Changes to a minibinder against a Burkholderiales ester cyclase

Target, an ester cyclase from Burkholderiales (possibly one domain of it): MWHTFEQVLRPALSGLRVELHEQLCDGDKVTTRKTIHGVHTGTLAGIAATGRKVAIDAIDIVRVRDGRYVEHWGLNTLQATLAGLRT

Starting binder: SIVVRKKEGTATIPFDLEKIEEIKRYRRGNLDLYDLIFKPQEDEDAPERVKIGIEEINGVEFLSIEIYYKNGFTFDKHILLEDVEEVRLD

This is the structural model for those sequences.
């Protein structure tokens, strides 16, 4: 769940907070396991505000070259969270 | 499959073209970008949608690849845009 989710989530979630669980380095890669918390107070992916608490889990790997982020792989639970909000 | 040719190497996102219901293709500069809608599948591990776009993060542009799965997971990948030479649907 890289910066794209911050751009998508920020206008839709109040109290947006990133909880870092782990950060691991191996060579040119940094792995981060985190949970993104918030309250659904704006439109998120076409879903009108529900006022519900959300928690989105993510594992992200970034590759760094010369002090710059050059590549990223991520896995997250956003779609499961959205499905829960539609009910 | 989506194949991304980079200055150094190739990234491939494999999937079966026969399972795609709709292909939306658009261009940004000299790159083809895609929004792929998949046919409904019984397999919960199957993708529902693959999006290929461009995102700017802190002033830096990346090729973005997002895969949305029926099982509730999202996979995303970003590649520094200046390293990307071609994106093709194969």
């Amino acid at each position: 769940m890289w910066h794209t989710f911050e751009q998508v989530l920020r206008p839709a979630l109040s109290g947006l907070r990133v909880e870092l669980h782990e950060q691991l380095c191996d060579g040119d890669k940094v792995t981060t396991r985190k949970t993104i918390h918030g309250v659904h107070t704006g439109t998120l992916a076409g879903i009108a505000a529900t006022g519900r608490k959300v928690a989105i889990d993510a594992i992200d790997i970034v590759r760094v070259r010369d002090g710059r982020y050059v590549e990223h792989w991520g896995l997250n639970t956003l779609q499961a969270t959205l499905a829960g909000l539609r009910t | 499959s989506i194949v991304v040719r980079k200055k150094e190497g190739t990234a491939t996102i494999p999937f079966d073209l026969e399972k795609i219901e709709e292909i939306k293709r658009y261009r940004r500069g000299n790159l083809d970008l895609y929004d792929l809608i998949f046919k409904p599948q019984e397999d919960e591990d199957a993708p529902e949608r693959v999006k290929i776009g461009i995102e700017e993060i802190n002033g830096v542009e990346f090729l973005s690849i997002e895969i949305y799965y029926k099982n509730g997971f999202t996979f995303d990948k970003h590649i520094l845009l200046e390293d990307v030479e071609e994106v093709r649907l194969d």

All structures and shifts in binding described here were computed, and none was measured.

1. The binder change H78S was predicted to be harmless. In strand 7, H78 had packed against target W2 and H72 and hydrogen-bonded to the latter. Serine kept only the backbone hydrogen bond to target H72, suggesting that strand pairing mattered more here than the ring. The starting design remained the running best.

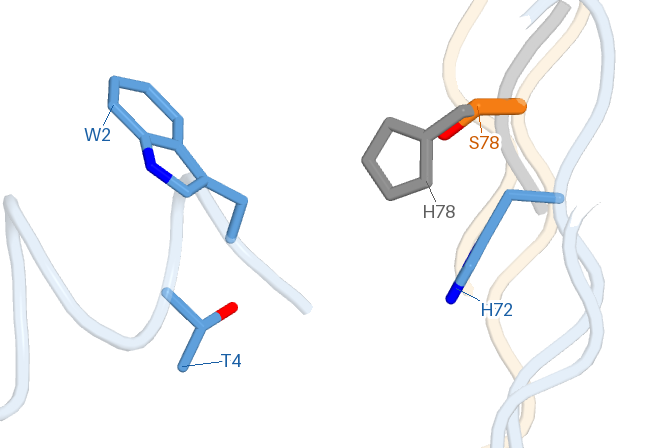
H78S beside target W2, T4 and H72, with the old side chain gray, the new one orange and target residues blue. The close-ups each come from a single predicted structure, whose polar contacts are dashed; the description keeps to bonds found in a majority of the models.

2. Together, T74H, D76Q and K77F in strand 7 left predicted binding about level and were not kept. Binder H74 added packing and a hydrogen bond with target N76, while binder Q76 removed a negative charge near target D60 and packed on target H72. Binder F77 still lay against target W73 but gave up the lysine's salt bridge to target E71. Gains and losses may have cancelled.

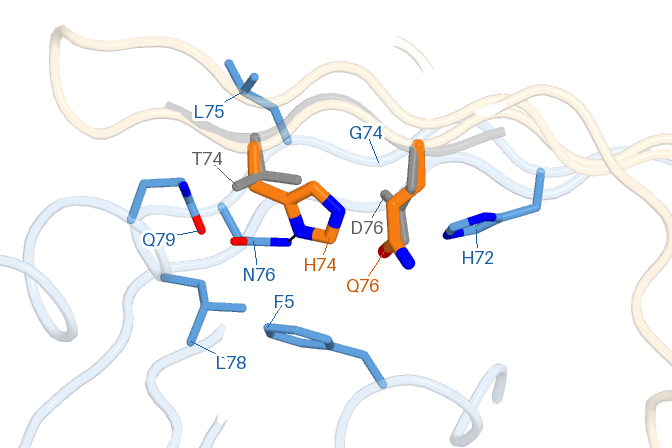
D76Q and T74H near target H72, G74, N76 and Q79.

3. With V60E, predicted binding was stronger, and this mutant became the running best. The strand 6 valine had made no lasting contact with the target, whereas glutamate formed a salt bridge with target R68. Its length and negative charge probably put an idle position to use.

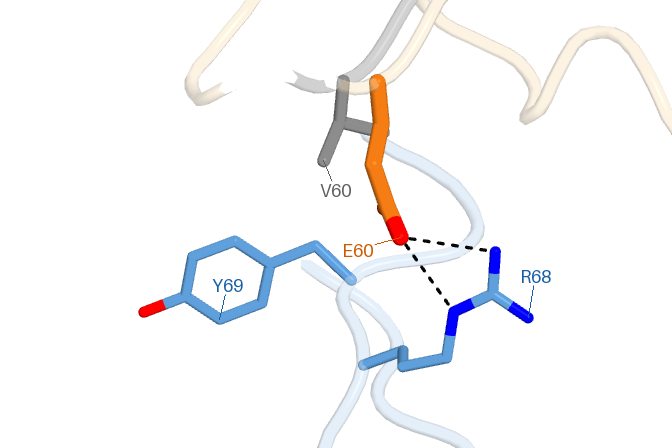
V60E with target R68 and Y69.

4. The combination Y68Q, D76R and I79L was expected to hurt and was dropped. Binder Q68 in strand 6 and L79 in strand 7 still packed on target Q79 and E71, respectively. Binder R76 kept its backbone bond to target G74 but lost the aspartate's packing there and its hydrogen bond to the target M1 backbone. Removing the like charge near target D60 did not rescue the mutant, though no single change could be blamed.

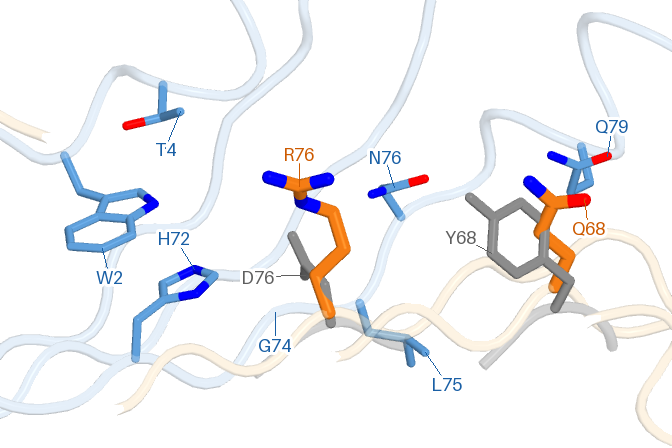
D76R and Y68Q near target W2, H72, G74 and Q79.

5. Predicted binding was also weaker with E55I, G72L and D76N, which were set aside. Binder I55 in strand 5 still touched target H3. In strand 7, L72 packed on target Q79 and A80 but lost the glycine's backbone bond to A80, and binder N76 lost the bond to target M1. Binder F62 and H78 also came off target W2. A bulky residue at binder position 72 may have loosened the strand pairing, but this was not tested alone.

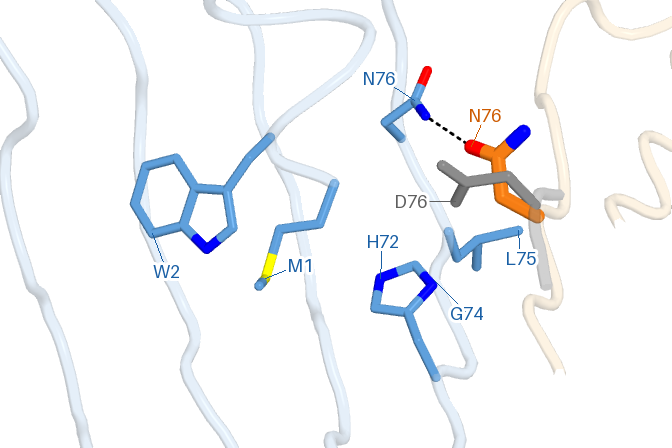
D76N among target M1, W2, H72, G74, L75 and N76.

6. E56R, in strand 5, was expected neither to help nor to hurt and was not retained. A backbone hydrogen bond to target H3 gave way to a glancing contact. The side chain apparently contributed little, whichever its charge.

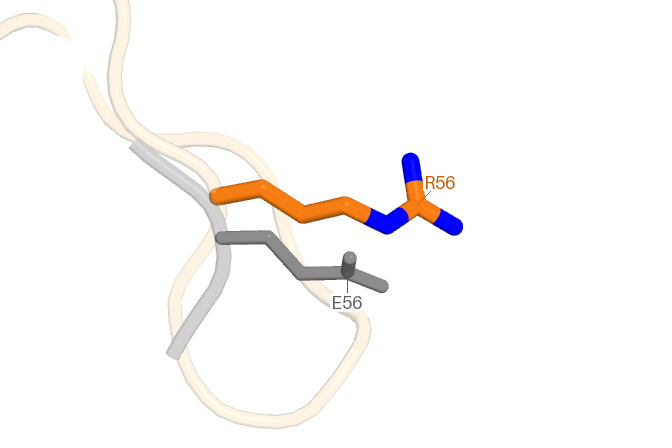
E56R, with no target residue near enough to be drawn.

7. K6T was predicted to be harmless, and the running best stood. The strand 1 lysine had formed a salt bridge with target E71 while lying close to the positive target R63. Threonine made no stable contact, so an attraction and a repulsion vanished together and may have offset each other.

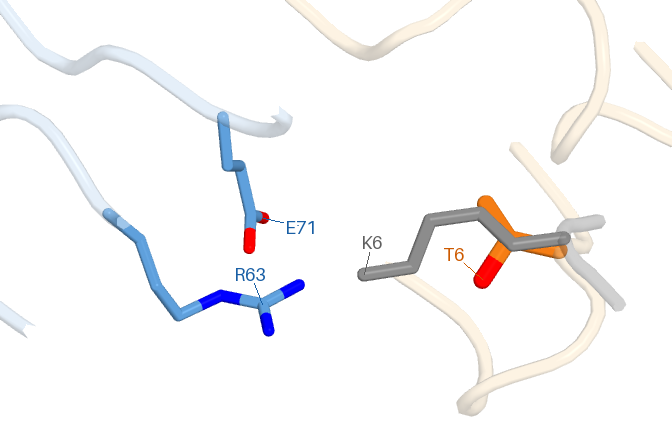
K6T with target R63 and E71.

8. The mutant carrying K6Q, K77P and H78Q was predicted to be severely harmful and was discarded. It could not be placed on the target with confidence, so its contacts were unknown. Both lysines had paired with target E71, and binder H78 had lain against target W2 and H72. Since all three positions had tolerated other replacements, proline was the likeliest cause: its constrained backbone could distort strand 7. Losing both salt bridges at once may also have counted.

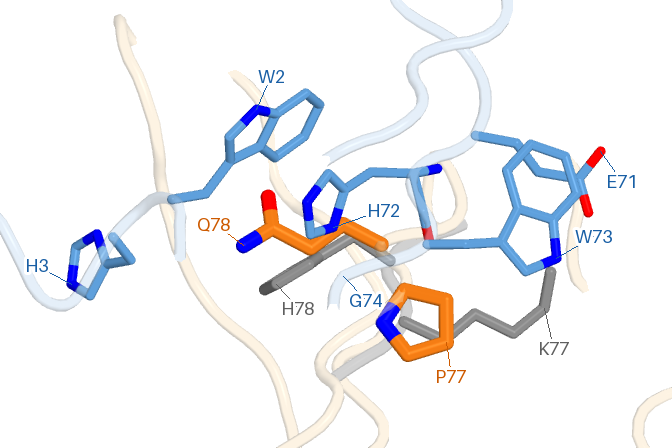
H78Q and K77P, overlaid on the earlier design's pose, near target W2, E71, H72 and W73.

9. L80E weakened predicted binding and was not kept. The strand 7 glutamate preserved the leucine's backbone bond and packing with target V70 and added a salt bridge to target R68, so the contacts did not explain the result. Possibly a charge suited the valine's nonpolar surface poorly, while binder E60 and E82 already served the arginine.

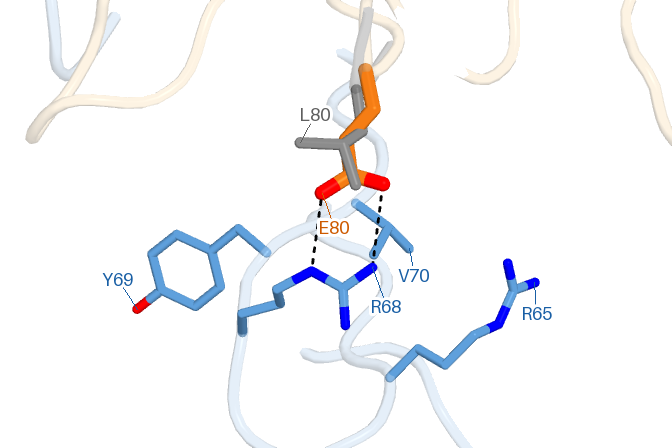
L80E with target R65, R68, Y69 and V70.

10. F73W made no appreciable difference to predicted binding, and phenylalanine stayed. Both rings packed from strand 7 onto target L75 and T77, and tryptophan also reached target N76. The smaller ring seemed to provide enough cover.

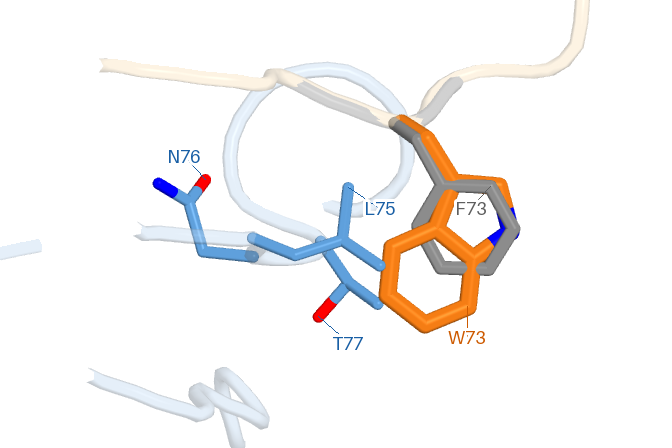
F73W beside target L75, N76 and T77.

11. The set L33G, D76E and K77R was predicted to be helpful and became the running best. Binder loop position 33 had no persistent target contact before or after. Binder E76 lost the bond to target M1, but packed on target H72, hydrogen-bonded to target N76 and no longer sat close to target D60. Binder R77 preserved the salt bridge to target E71 and the packing on target W73. Glutamate's extra reach was a plausible source of the gain, although it was not isolated.

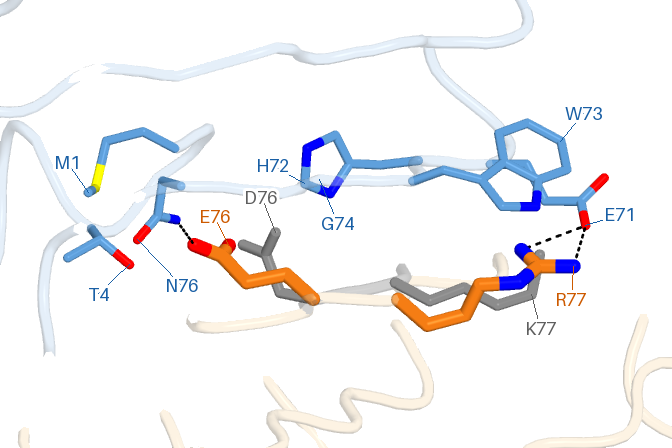
D76E and K77R near target E71, H72, W73, G74 and N76.

12. I23K, Y34W and E66M strengthened predicted binding, and all were carried forward. Binder positions 23 and 34, in strands 3 and 4, stayed clear of the interface. In strand 6, E66 had only grazed target T4, whereas methionine packed on target H3, as binder L31 now did. Binder E76 shifted from target H72 and N76 toward M1, and binder G72 gained a backbone bond to target Q79. Nonpolar cover for the histidine may have helped, but so might the two remote changes.

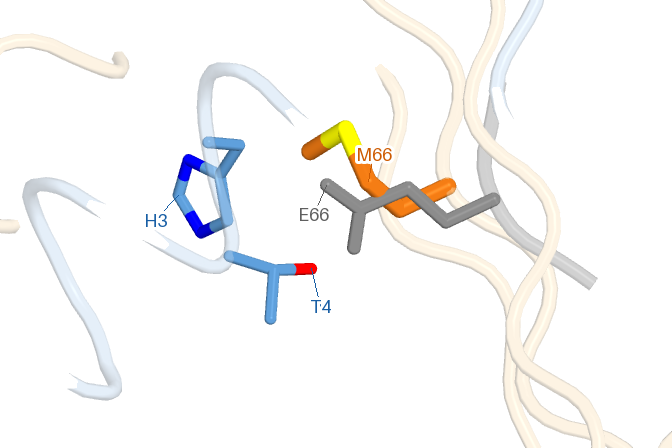
E66M with target H3 and T4.

13. E55P was predicted to be harmful and was rejected. The strand 5 glutamate had hydrogen-bonded to and packed on target H3, which proline hardly reached. Binder E76 also lost bonds to the backbone of target W2 and H3, and binder G72 its bond to target Q79. Proline probably both removed a polar partner and disturbed the strand.

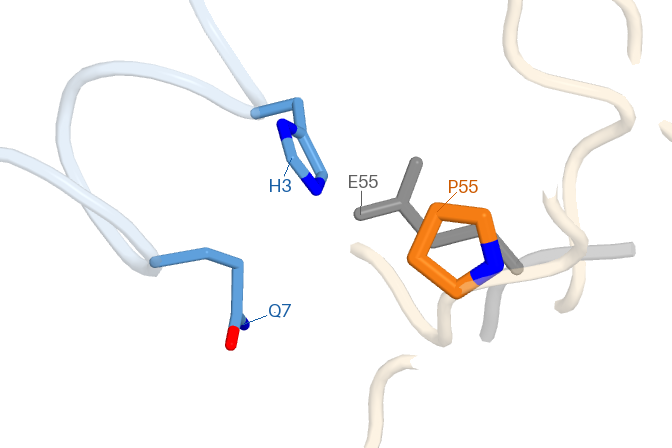
E55P with target H3 and Q7.

14. Combining I57E, T74S and E76D was expected to hurt, so the running best was unchanged. Binder E57 in strand 5 still packed on target W2 and added a hydrogen bond to target T4, and binder S74 kept its backbone bond to target N76. Binder E76 had packed on target M1 and H3 and hydrogen-bonded to the backbone of target W2, H3 and T4, whereas aspartate contacted only target G74. It was probably too short, though the new charge beside the tryptophan may also have been costly.

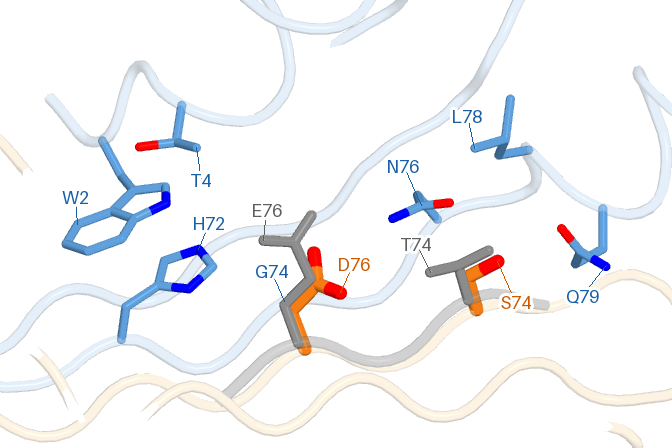
E76D and T74S near target W2, T4, G74 and N76.

15. Predicted binding fell with E48I, E55Y and F62W, and none was kept. In strand 5, binder I48 lost a hydrogen bond to target Q79, and binder Y55 traded one to target H3 for added packing on target Q7. Binder W62 in strand 6 covered target W2, Y69 and V70, as phenylalanine had. Binder E76 again lost bonds to the backbone of target W2 and H3. Extra bulk apparently did not make up for the missing polar contacts.

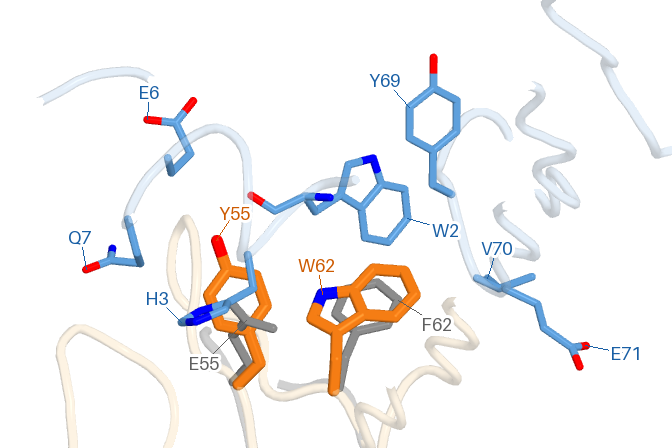
F62W and E55Y near target W2, H3, Q7, Y69 and V70.

16. On its own, T74S was predicted to be harmless and was not adopted. Serine, like threonine, made a backbone bond to target N76, so the methyl group seemed dispensable. This pointed to I57E, E76D or both as the cause of the decline in mutant 14.

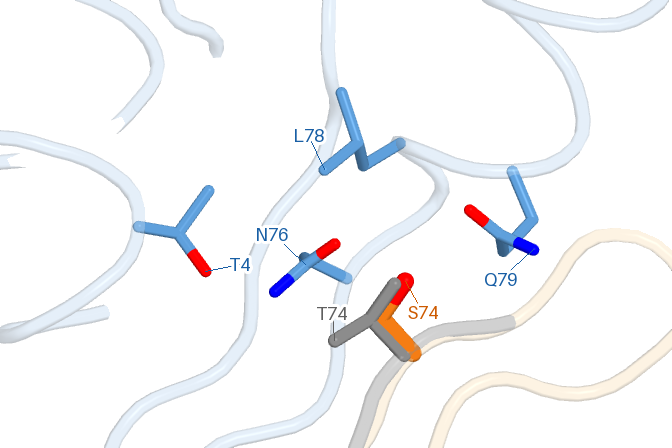
T74S with target T4, N76, L78 and Q79.

17. E48N, F73L and T74V left predicted binding much as it was and were not retained. Binder N48 lost the hydrogen bond to target Q79, and binder L73 packed on target L75 but no longer on T77. Binder V74 kept its backbone bond and added packing on target N76 and Q79, perhaps compensating.

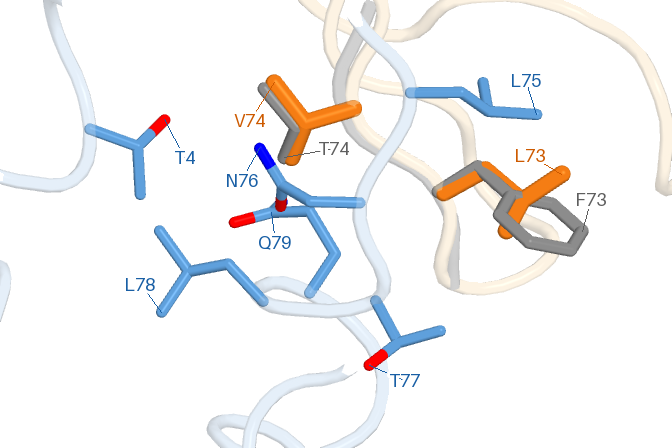
T74V and F73L near target L75, N76, T77 and Q79.

18. With E60D, F73E and F75Y, predicted binding was weaker, and the mutant was dropped. Binder D60 still formed the salt bridge to target R68, and binder Y75, like the phenylalanine, only brushed the target. Binder E73 touched target L75 but not T77, and binder G72 lost its backbone bond to target Q79. Leucine at position 73 had also given up target T77 without an overall penalty, so a charge against the nonpolar L75 was a plausible, unproven cause.

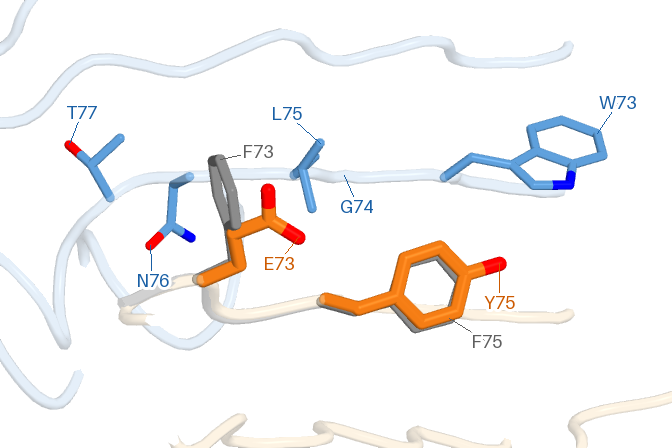
F73E and F75Y near target W73, G74, L75 and T77.

The overall best was mutant 12, carrying I23K, L33G, Y34W, V60E, E66M, D76E and K77R. It had a confidently modelled interface and much stronger predicted binding than the starting design.

Final binder: SIVVRKKEGTATIPFDLEKIEEKKRYRRGNLDGWDLIFKPQEDEDAPERVKIGIEEINGEEFLSIMIYYKNGFTFERHILLEDVEEVRLD

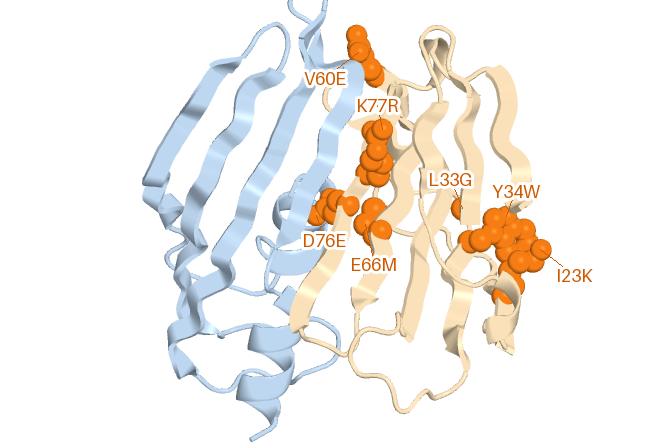
The final complex, with the target pale blue, the binder pale orange and side chains differing from the start as orange spheres.

The predictions favored an unbroken binder strand 7, with the backbones of positions 72, 74, 76, 78 and 80 paired to target A80, N76, G74, H72 and V70. Side chains at binder positions 74 and 78 had some latitude. Nonpolar residues suited binder 73 against target L75 and binder 80 against target V70, while binder I57 and F62 covered target W2.

The clearest single gain came from an acid at binder 60, facing target R68. With less certainty, the predictions favored glutamate at binder 76 to reach the target's N-terminal backbone, glutamate at 55 and methionine at 66 beside target H3, and a positive residue at 77 for target E71. They disfavored proline at binder 55 and an acid at 80 and, judging only from combined changes, proline at 77, bulk at 72 and an acid at 73.